Designing a minibinder against an Asgard archaeal YbhB/YbcL family protein

This site asked a binder to cover a surface built mostly from loops, where prolines, methionines and aromatic rings lay beside charged side chains and exposed backbone. Burying nonpolar groups generally favors association, but polar groups stripped of water need new partners. The target was a YbhB/YbcL family Raf kinase inhibitor-like protein from the Asgard group, and the binder was a 64-residue minibinder with three helices.

Target sequence: MGKLKLTSPAFKNNGDMPKKHTCQGDEISPPLKISGVPKNAVSLVLIMTDPDVPIPKMVFAHWVICHMDPNTKSIKEGSSLENAIVGRNGAFQNKYMGPCPPWGKHRYVFKLYALDEKLPLDRKSRKTKVLKLMKGHIIEETELIGLYEKIKDKK

Starting binder: QEVDEEPLISFLEFLYKKVGGDAEKLIKMIRALMEDDDIPDEEIDFYVEIFEPLYYKMKRRLAQ

Structure prediction before any mutation:
């Protein structure tokens, strides 16, 4: 019975993500709201992924945030996240990568984890290392899903 | 079994741009991503093998 919640003022769970947060717009990170963090949480991790890429079993990372303060109530649009560690996304970059689905409508899954420990992670950490080190330390997790399909240009 | 090439070509194009148009870096990145997700070596080898002809299709598309 978890109380951890992750929402966005920019889109509803399973709703369409605004173009401004995608490769077809400004590609800035969306605003997020966090509530219900367990009192014993020491850090938060956020991992945004696309499980719908065209290689089966691959889950492509768009955003990897570690060492987030457990008292964080919001992440502002375009936040620099200077008090956390932004690890490497699937393109090995230390930043948010906006939705840019090559075909069809894809899910963009924002998973938020409340941890009982501050893990030995750094700017070189990719999704899989983060997931591996979190095993046994997750107090609670939650998710928010945004959808996006590329808008076709008139030509 | 037929593989739908268009999503794969588009995905290759996306990653190709992210590595600055470097084919060697593209292949290394894709292999690392598949290894990260514990995709079996046999499947990795299959995708790396089919990516060569798809890469040239992608290059022709970009040249237009």
């Amino acid at each position: 019975m978890g109380k951890l919640k992750l929402t966005s003022p920019a889109f509803k769970n399973n709703g369409d993500m605004p173009k401004k947060h995608t490769c077809q717009g400004d590609e800035i990170s969306p605003p997020l709201k966090i509530s219900g963090v367990p009192k014993n949480a020491v850090s938060l991790v956020l991992i945004m992924t696309d499980p719908d890429v065209p290689i089966p079993k691959m889950v492509f990372a768009h955003w990897v945030i570690c060492h987030m303060d457990p008292n964080t109530k919001s992440i502002k649009e375009g936040s620099s996240l200077e008090n956390a560690i932004v690890g490497r996304n699937g393109a090995f970059q230390n930043k948010y990568m906006g939705p840019c689905p090559p075909w069809g409508k894809h899910r963009y899954v924002f998973k938020l984890y409340a941890l009982d420990e501050k893990l030995p992670l750094d700017r070189k950490s990719r999704k899989t290392k983060v997931l591996k080190l979190m095993k046994g330390h997750i107090i609670e997790e939650t998710e928010l899903i945004g959808l996006y399909e590329k808008i076709k240009d008139k030509k | 079994q037929e593989v739908d090439e268009e999503p794969l070509i588009s995905f290759l194009e996306f990653l190709y741009k992210k590595v600055g148009g470097d084919a060697e870096k593209l292949i290394k990145m894709i292999r690392a991503l598949m290894e990260d997700d514990d995709i079996p070596d046999e499947e990795i080898d299959f995708y790396v093998e089919i990516f060569e002809p798809l890469y040239y299709k992608m290059k022709r598309r970009l040249a237009q």

All structures and outcomes were computed rather than measured, with each effect judged by comparing predicted interfaces. Each mutant was made from the incumbent, the best design so far. Mutated residues always belong to the binder, and target residues are identified as such.

1. Glu43Tyr and Phe51Pro altered helix 3, where Glu43 formed a salt bridge with target Lys57 and Phe51 rested against target Ile55. The modelled interface deteriorated. Neither replacement held a steady contact, and binder Leu8 lost target Pro54. The missing charge pair and proline's tendency to disrupt helices could both have contributed.

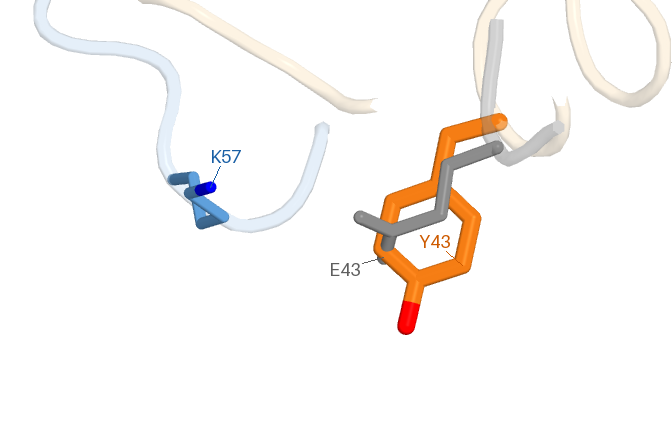
Glu43Tyr is shown near target Lys57, with the old side chain gray, the new one orange and the target residue blue. In every panel, a dashed line is a polar contact in that particular model; a bond that most other predictions lack is treated as absent in the text.

2. Ser10Leu and Phe14Ile changed helix 1. Ser10 touched target Pro102 and hydrogen-bonded to target Trp103, while Phe14 lay against target Phe60, Met97 and Cys100. The modelled interface improved, and this mutant became the incumbent. Leu10 kept only target Pro102, Ile14 kept only target Cys100, and binder Phe51 eased away from target Ile55. Leucine may have suited the nonpolar proline ring, but the contacts did not readily explain the gain, and neither mutation was tested alone.

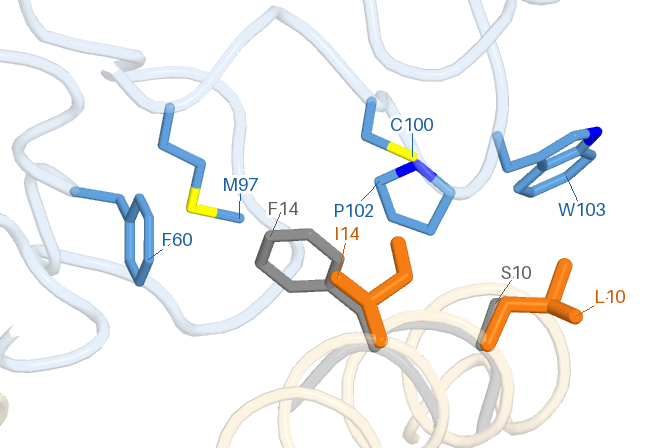
Phe14Ile and Ser10Leu are shown with target Phe60, Met97, Cys100, Pro102 and Trp103.

3. Leu10Ile and Glu43Trp replaced the leucine on target Pro102 and the glutamate paired with target Lys57. Predicted affinity was essentially unchanged, so the incumbent stayed. Ile10 still met the proline, Trp43 lay against target Pro56 and Lys57, and binder Leu8 lost target Pro54. The new packing may have offset the lost salt bridge.

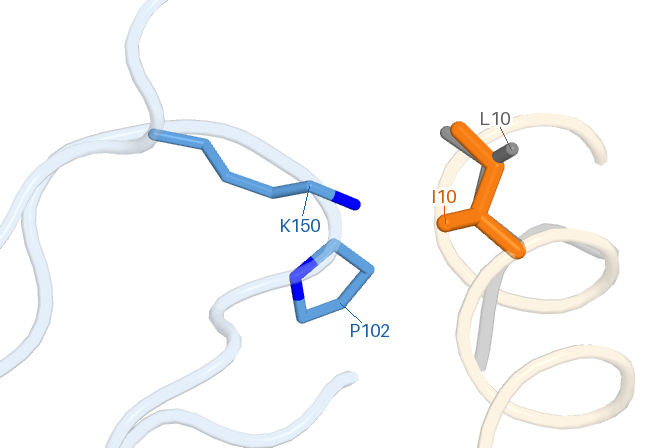
Leu10Ile is shown with target Pro102 and Lys150.

4. Phe11Tyr came with Pro40Met. Phe11, in helix 1, sat among target Val53, Pro54, Ile55, Met58 and Phe60, whereas the loop residue Pro40 only grazed target Lys57. The modelled interface deteriorated sharply. Tyr11 lost target Met58 and Phe60, binder Asp37 also lost that methionine, and Met40 found no steady partner. A hydroxyl was plausibly unwelcome in this nonpolar patch, though the loop mutation may have shared the blame.

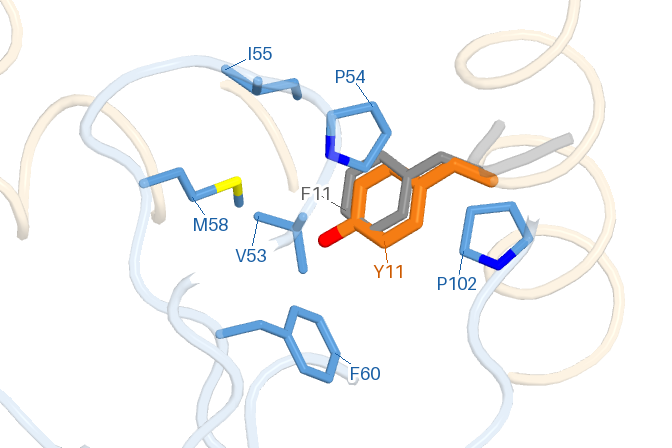
Phe11Tyr is shown among target Val53, Pro54, Ile55, Met58, Phe60 and Pro102.

5. Asp4Asn changed a loop residue with no steady target contact, and Lys18Asp shortened a helix 1 side chain lying along target Ala91 and Met97. The modelled interface was about as good as before, and neither mutation was kept. Asp18 traded that packing for a backbone hydrogen bond with target Gln93. Binder Phe51 regained target Ile55, while binder Phe11 and Asp37 lost target Met58, so gains and losses perhaps cancelled.

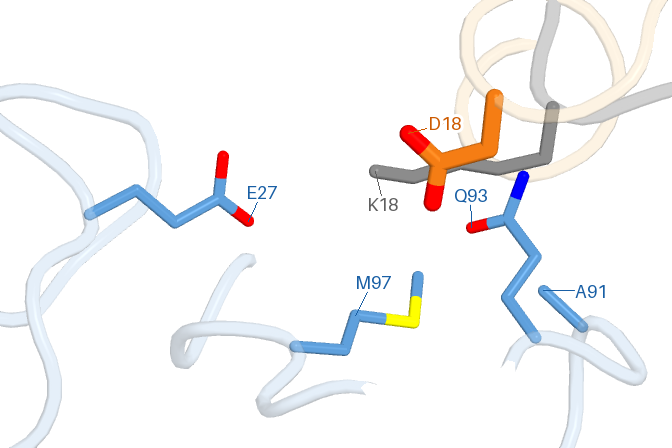
Lys18Asp is shown with target Glu27, Ala91, Gln93 and Met97.

6. Leu8Ile and Pro40Val replaced a helix 1 leucine touching target Pro54 and Ile55 and the proline skimming target Lys57. Together they were expected to reduce affinity. Ile8 reached only target Pro54, and Val40 made no lasting contact. Branching nearer the backbone may have spoiled the fit at position 8, or the loop may have needed proline's rigidity.

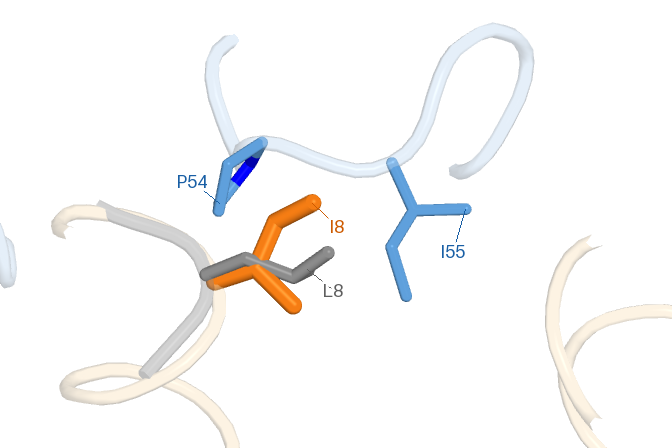
Leu8Ile is shown beside target Pro54 and Ile55.

7. Leu8Glu was paired with Phe51Trp. Leu8 covered target Pro54 and Ile55, and Phe51 just brushed the latter. A large deterioration of the modelled interface followed. Trp51 settled against target Ile55, but Glu8 and binder Tyr47 lost it, and binder Asp37 lost target Met58. A charge beside nonpolar residues was probably costly, and the larger ring may have crowded its neighbors.

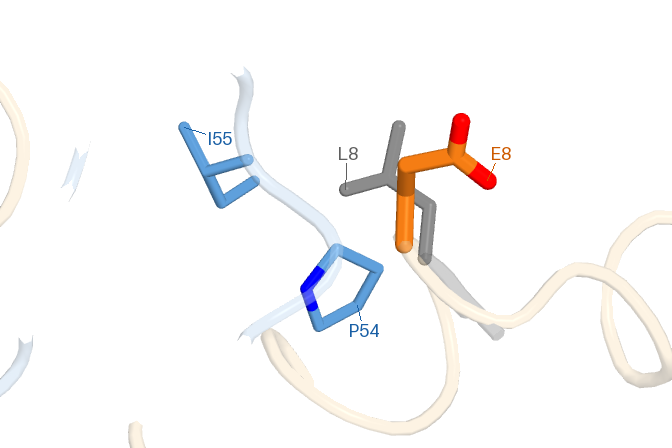
Leu8Glu is shown beside target Pro54 and Ile55.

8. Lys18Glu reversed the charge over target Ala91 and Met97, while Ile30Val trimmed a helix 2 residue in faint contact with target Ile55 and Met58. The modelled interface deteriorated. Glu18 kept the packing and added a hydrogen bond to target Gln93, and Val30 kept the faint contacts, so the contacts did not explain the result. Repulsion from nearby target Glu27 was conceivable, but aspartate had been tolerated here.

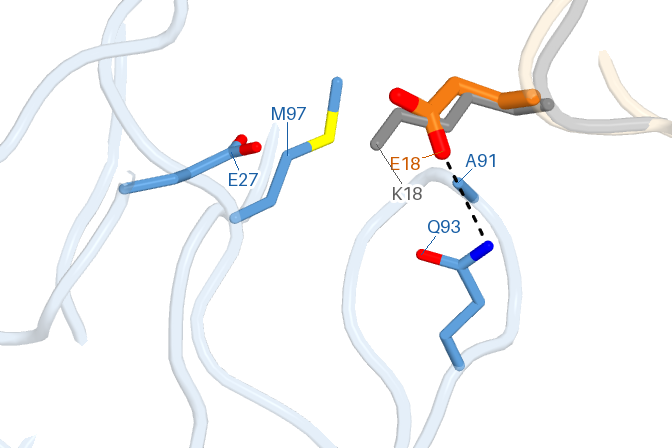
Lys18Glu is shown with target Glu27, Ala91, Gln93 and Met97.

9. Asp4Ile and Met34Asp changed the unengaged loop aspartate and a helix 2 methionine resting on target Ile55. This pair was expected to reduce affinity greatly. The binder could not be placed reliably on the target, so no new contacts could be read. Putting a carboxylate against isoleucine seemed the likelier cause.

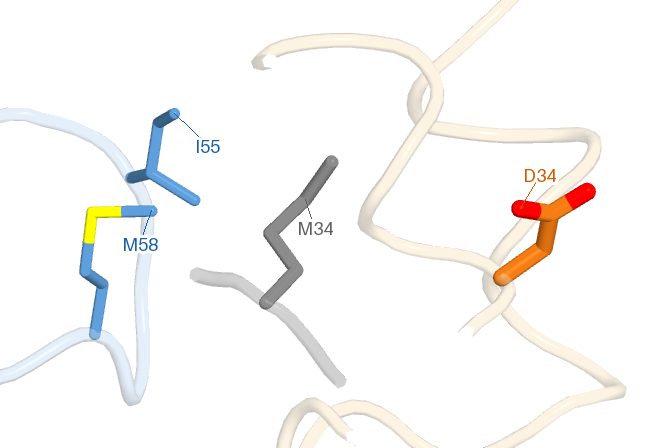
Met34Asp, laid onto the earlier design's pose, is shown with target Ile55 and Met58.

10. Leu10Val shortened the residue on target Pro102, and Ala32Ser added a hydroxyl in helix 2, where alanine scarcely reached target Phe92 and Arg126. The modelled interface held level, leaving the incumbent in place. Val10 retained the proline contact, and Ser32 hydrogen-bonded to target Arg126. Such a bond may have gained little over bonding to water.

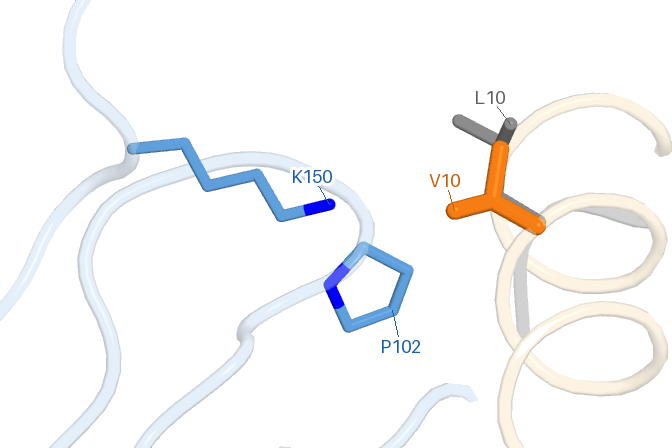
Leu10Val is shown with target Pro102 and Lys150.

11. Phe11His and Lys18Glu altered the ring in the target's nonpolar patch and the lysine along target Ala91 and Met97. The modelled interface deteriorated severely. His11 held only target Val53 and Pro54. Glu18 lost target Met97 but hydrogen-bonded to target Gln93, and binder Asp37 lost target Met58. Since mutant 8 had suffered less with the same Lys18Glu, the smaller, more polar ring probably added to the damage.

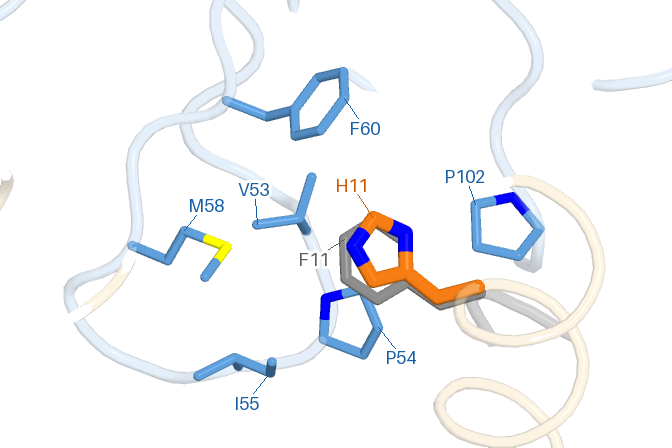
Phe11His is shown among target Val53, Pro54, Ile55, Met58, Phe60 and Pro102.

12. Leu10Met and Phe11Tyr changed neighbors that touched target Pro102 and the nonpolar patch, respectively. The combination was expected to reduce affinity. Met10 stayed on the proline, while Tyr11 kept target Met58 and gained target Pro102 but again lost target Phe60. The fuller packing may explain why the setback was milder than in mutant 4.

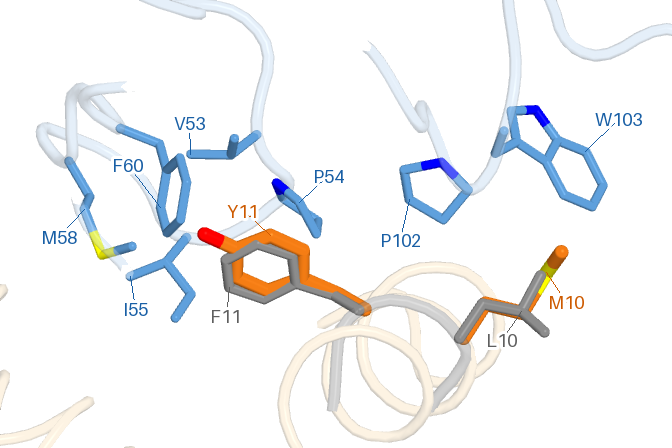
Phe11Tyr and Leu10Met are shown with target Val53, Pro54, Ile55, Met58, Phe60, Pro102 and Trp103.

13. Phe11Leu and Glu43Ser replaced the same aromatic ring and the salt-bridge partner of target Lys57. The modelled interface deteriorated. Leu11 touched only target Pro54 and Ile55, and Ser43 had no steady partner. Nonpolar character alone seemed insufficient at position 11, although the lost salt bridge clouded that inference.

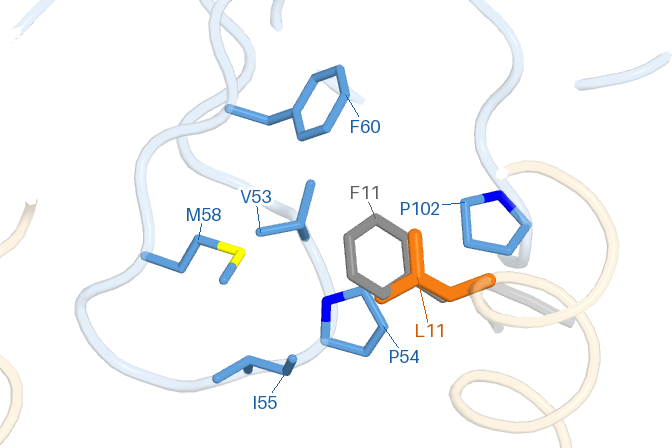
Phe11Leu is shown among target Val53, Pro54, Ile55, Met58, Phe60 and Pro102.

14. Asp4Tyr and Phe11Tyr put tyrosines at the loop position that lacked contacts and at the ring spanning target Val53, Pro54, Ile55, Met58 and Phe60. A large reduction in affinity was expected. Tyr4 remained unengaged, and Tyr11 lost target Met58 and Phe60. Every replacement of Phe11 had given up target Phe60, suggesting that this contact mattered.

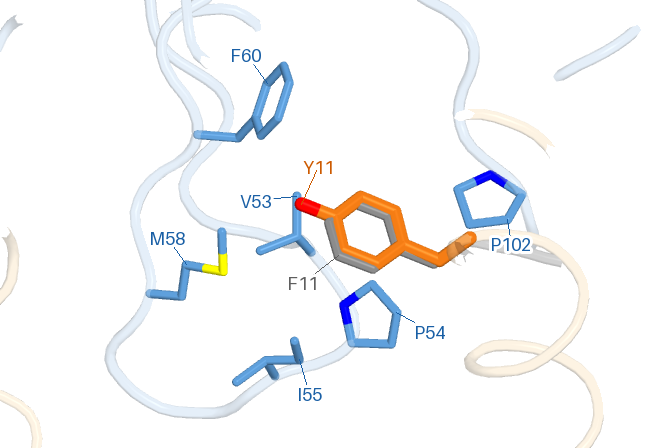
Phe11Tyr is shown with target Val53, Pro54, Ile55, Met58, Phe60 and Pro102.

15. Val19Met changed a helix 1 residue without a steady target contact, and Ala32Thr enlarged the alanine at the edge of target Phe92 and Arg126. The pair was expected to enhance affinity, and this mutant became the incumbent. Met19 reached target Ala91 and Thr32 leaned on target Phe92. Binder Lys18 gained a backbone hydrogen bond to target Gln93 and binder Phe51 regained target Ile55, while binder Phe11 lost target Met58 and binder Met29 lost target Ala91. Broader coverage of this target loop probably helped, though the credit could not be divided.

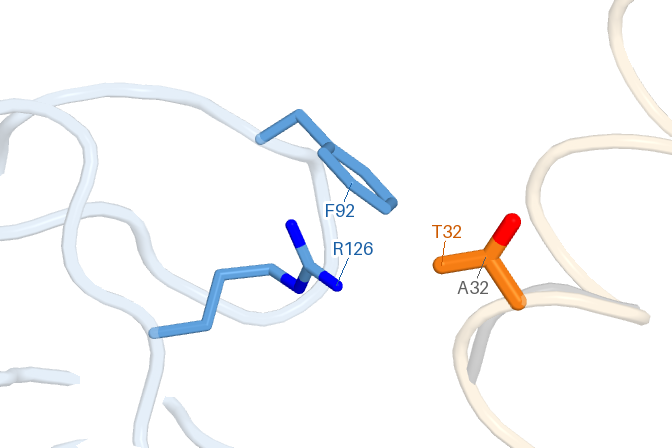
Ala32Thr is shown with target Phe92 and Arg126.

16. Leu10Asn and Met29Ala replaced the leucine on target Pro102 and a helix 2 methionine on target Phe92. The modelled interface neither improved nor deteriorated appreciably, and the incumbent stood. Both contacts survived, and Asn10 hydrogen-bonded to the proline's backbone. Binder Phe11, Leu15 and Met19 picked up target Pro102, Ala91 and Phe92, respectively, perhaps compensating for the lost nonpolar bulk.

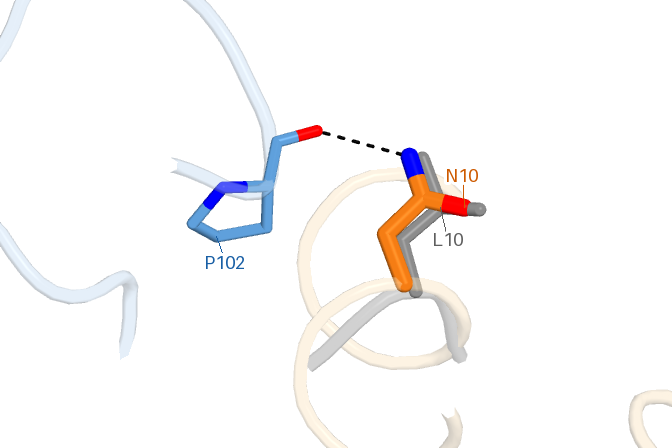
Leu10Asn is shown beside target Pro102.

17. Met34Ala and Ile39Glu changed the methionine on target Ile55 and a loop isoleucine against target Lys57 and Met58. The modelled interface deteriorated greatly. Neither new residue held a contact. Packing shifted elsewhere too, with binder Leu33 leaving target Phe60 and Gly90 for target Met58. Removing both nonpolar supports probably changed how the binder sat.

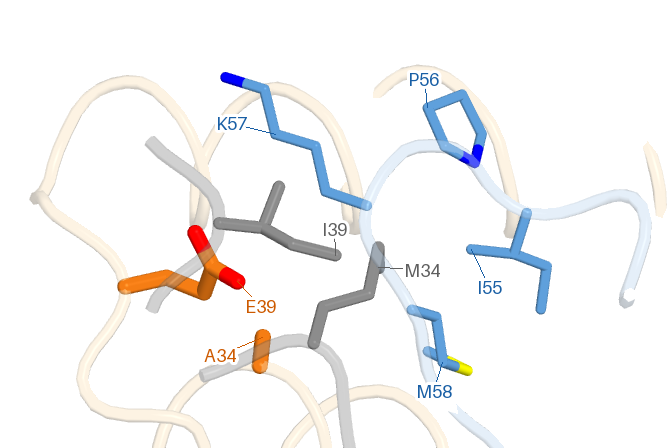
Ile39Glu and Met34Ala are shown with target Ile55, Pro56, Lys57 and Met58.

The best design overall was mutant 15, which carried Ser10Leu, Phe14Ile, Val19Met and Ala32Thr. Its modelled interface improved on the start and was predicted with confidence.

Final binder: QEVDEEPLILFLEILYKKMGGDAEKLIKMIRTLMEDDDIPDEEIDFYVEIFEPLYYKMKRRLAQ

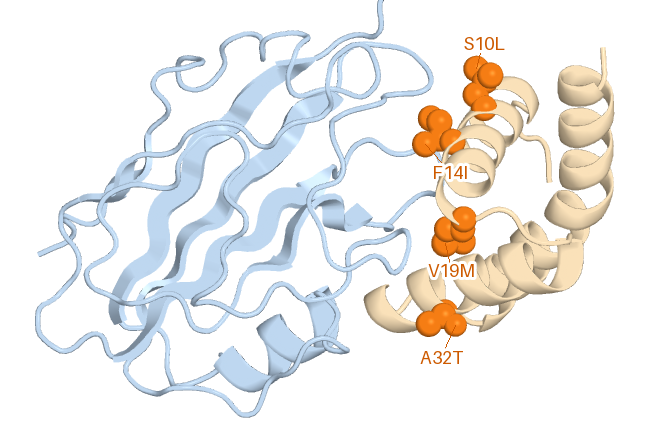
The final complex is shown with the target pale blue, the binder pale orange and the side chains that differ from the start as orange spheres.

The predictions favored nonpolar coverage of the target stretch from Val53 to Phe60. On the binder, this meant phenylalanine at 11, supported by Leu8, Met34, Ile39, Tyr47 and Phe51. They also favored Leu10 with Ile14 near target Cys100 and Pro102, and Met19 with Thr32 over target Ala91 and Phe92, alongside binder Leu33. Position 10 appeared permissive, accepting isoleucine, valine and asparagine.

Around this core, binder Lys18, Asp36, Asp37 and Glu43 formed salt bridges with target Glu27, Arg126, Lys127 and Lys57, respectively, although the two aspartates were never varied. Because mutations came in pairs, rules for single positions remained inferences. With that caution, the predictions argued against replacing binder Phe11 or Pro40, placing acidic residues at 8, 34 or 39, shrinking Met34, or putting proline at 51 in helix 3.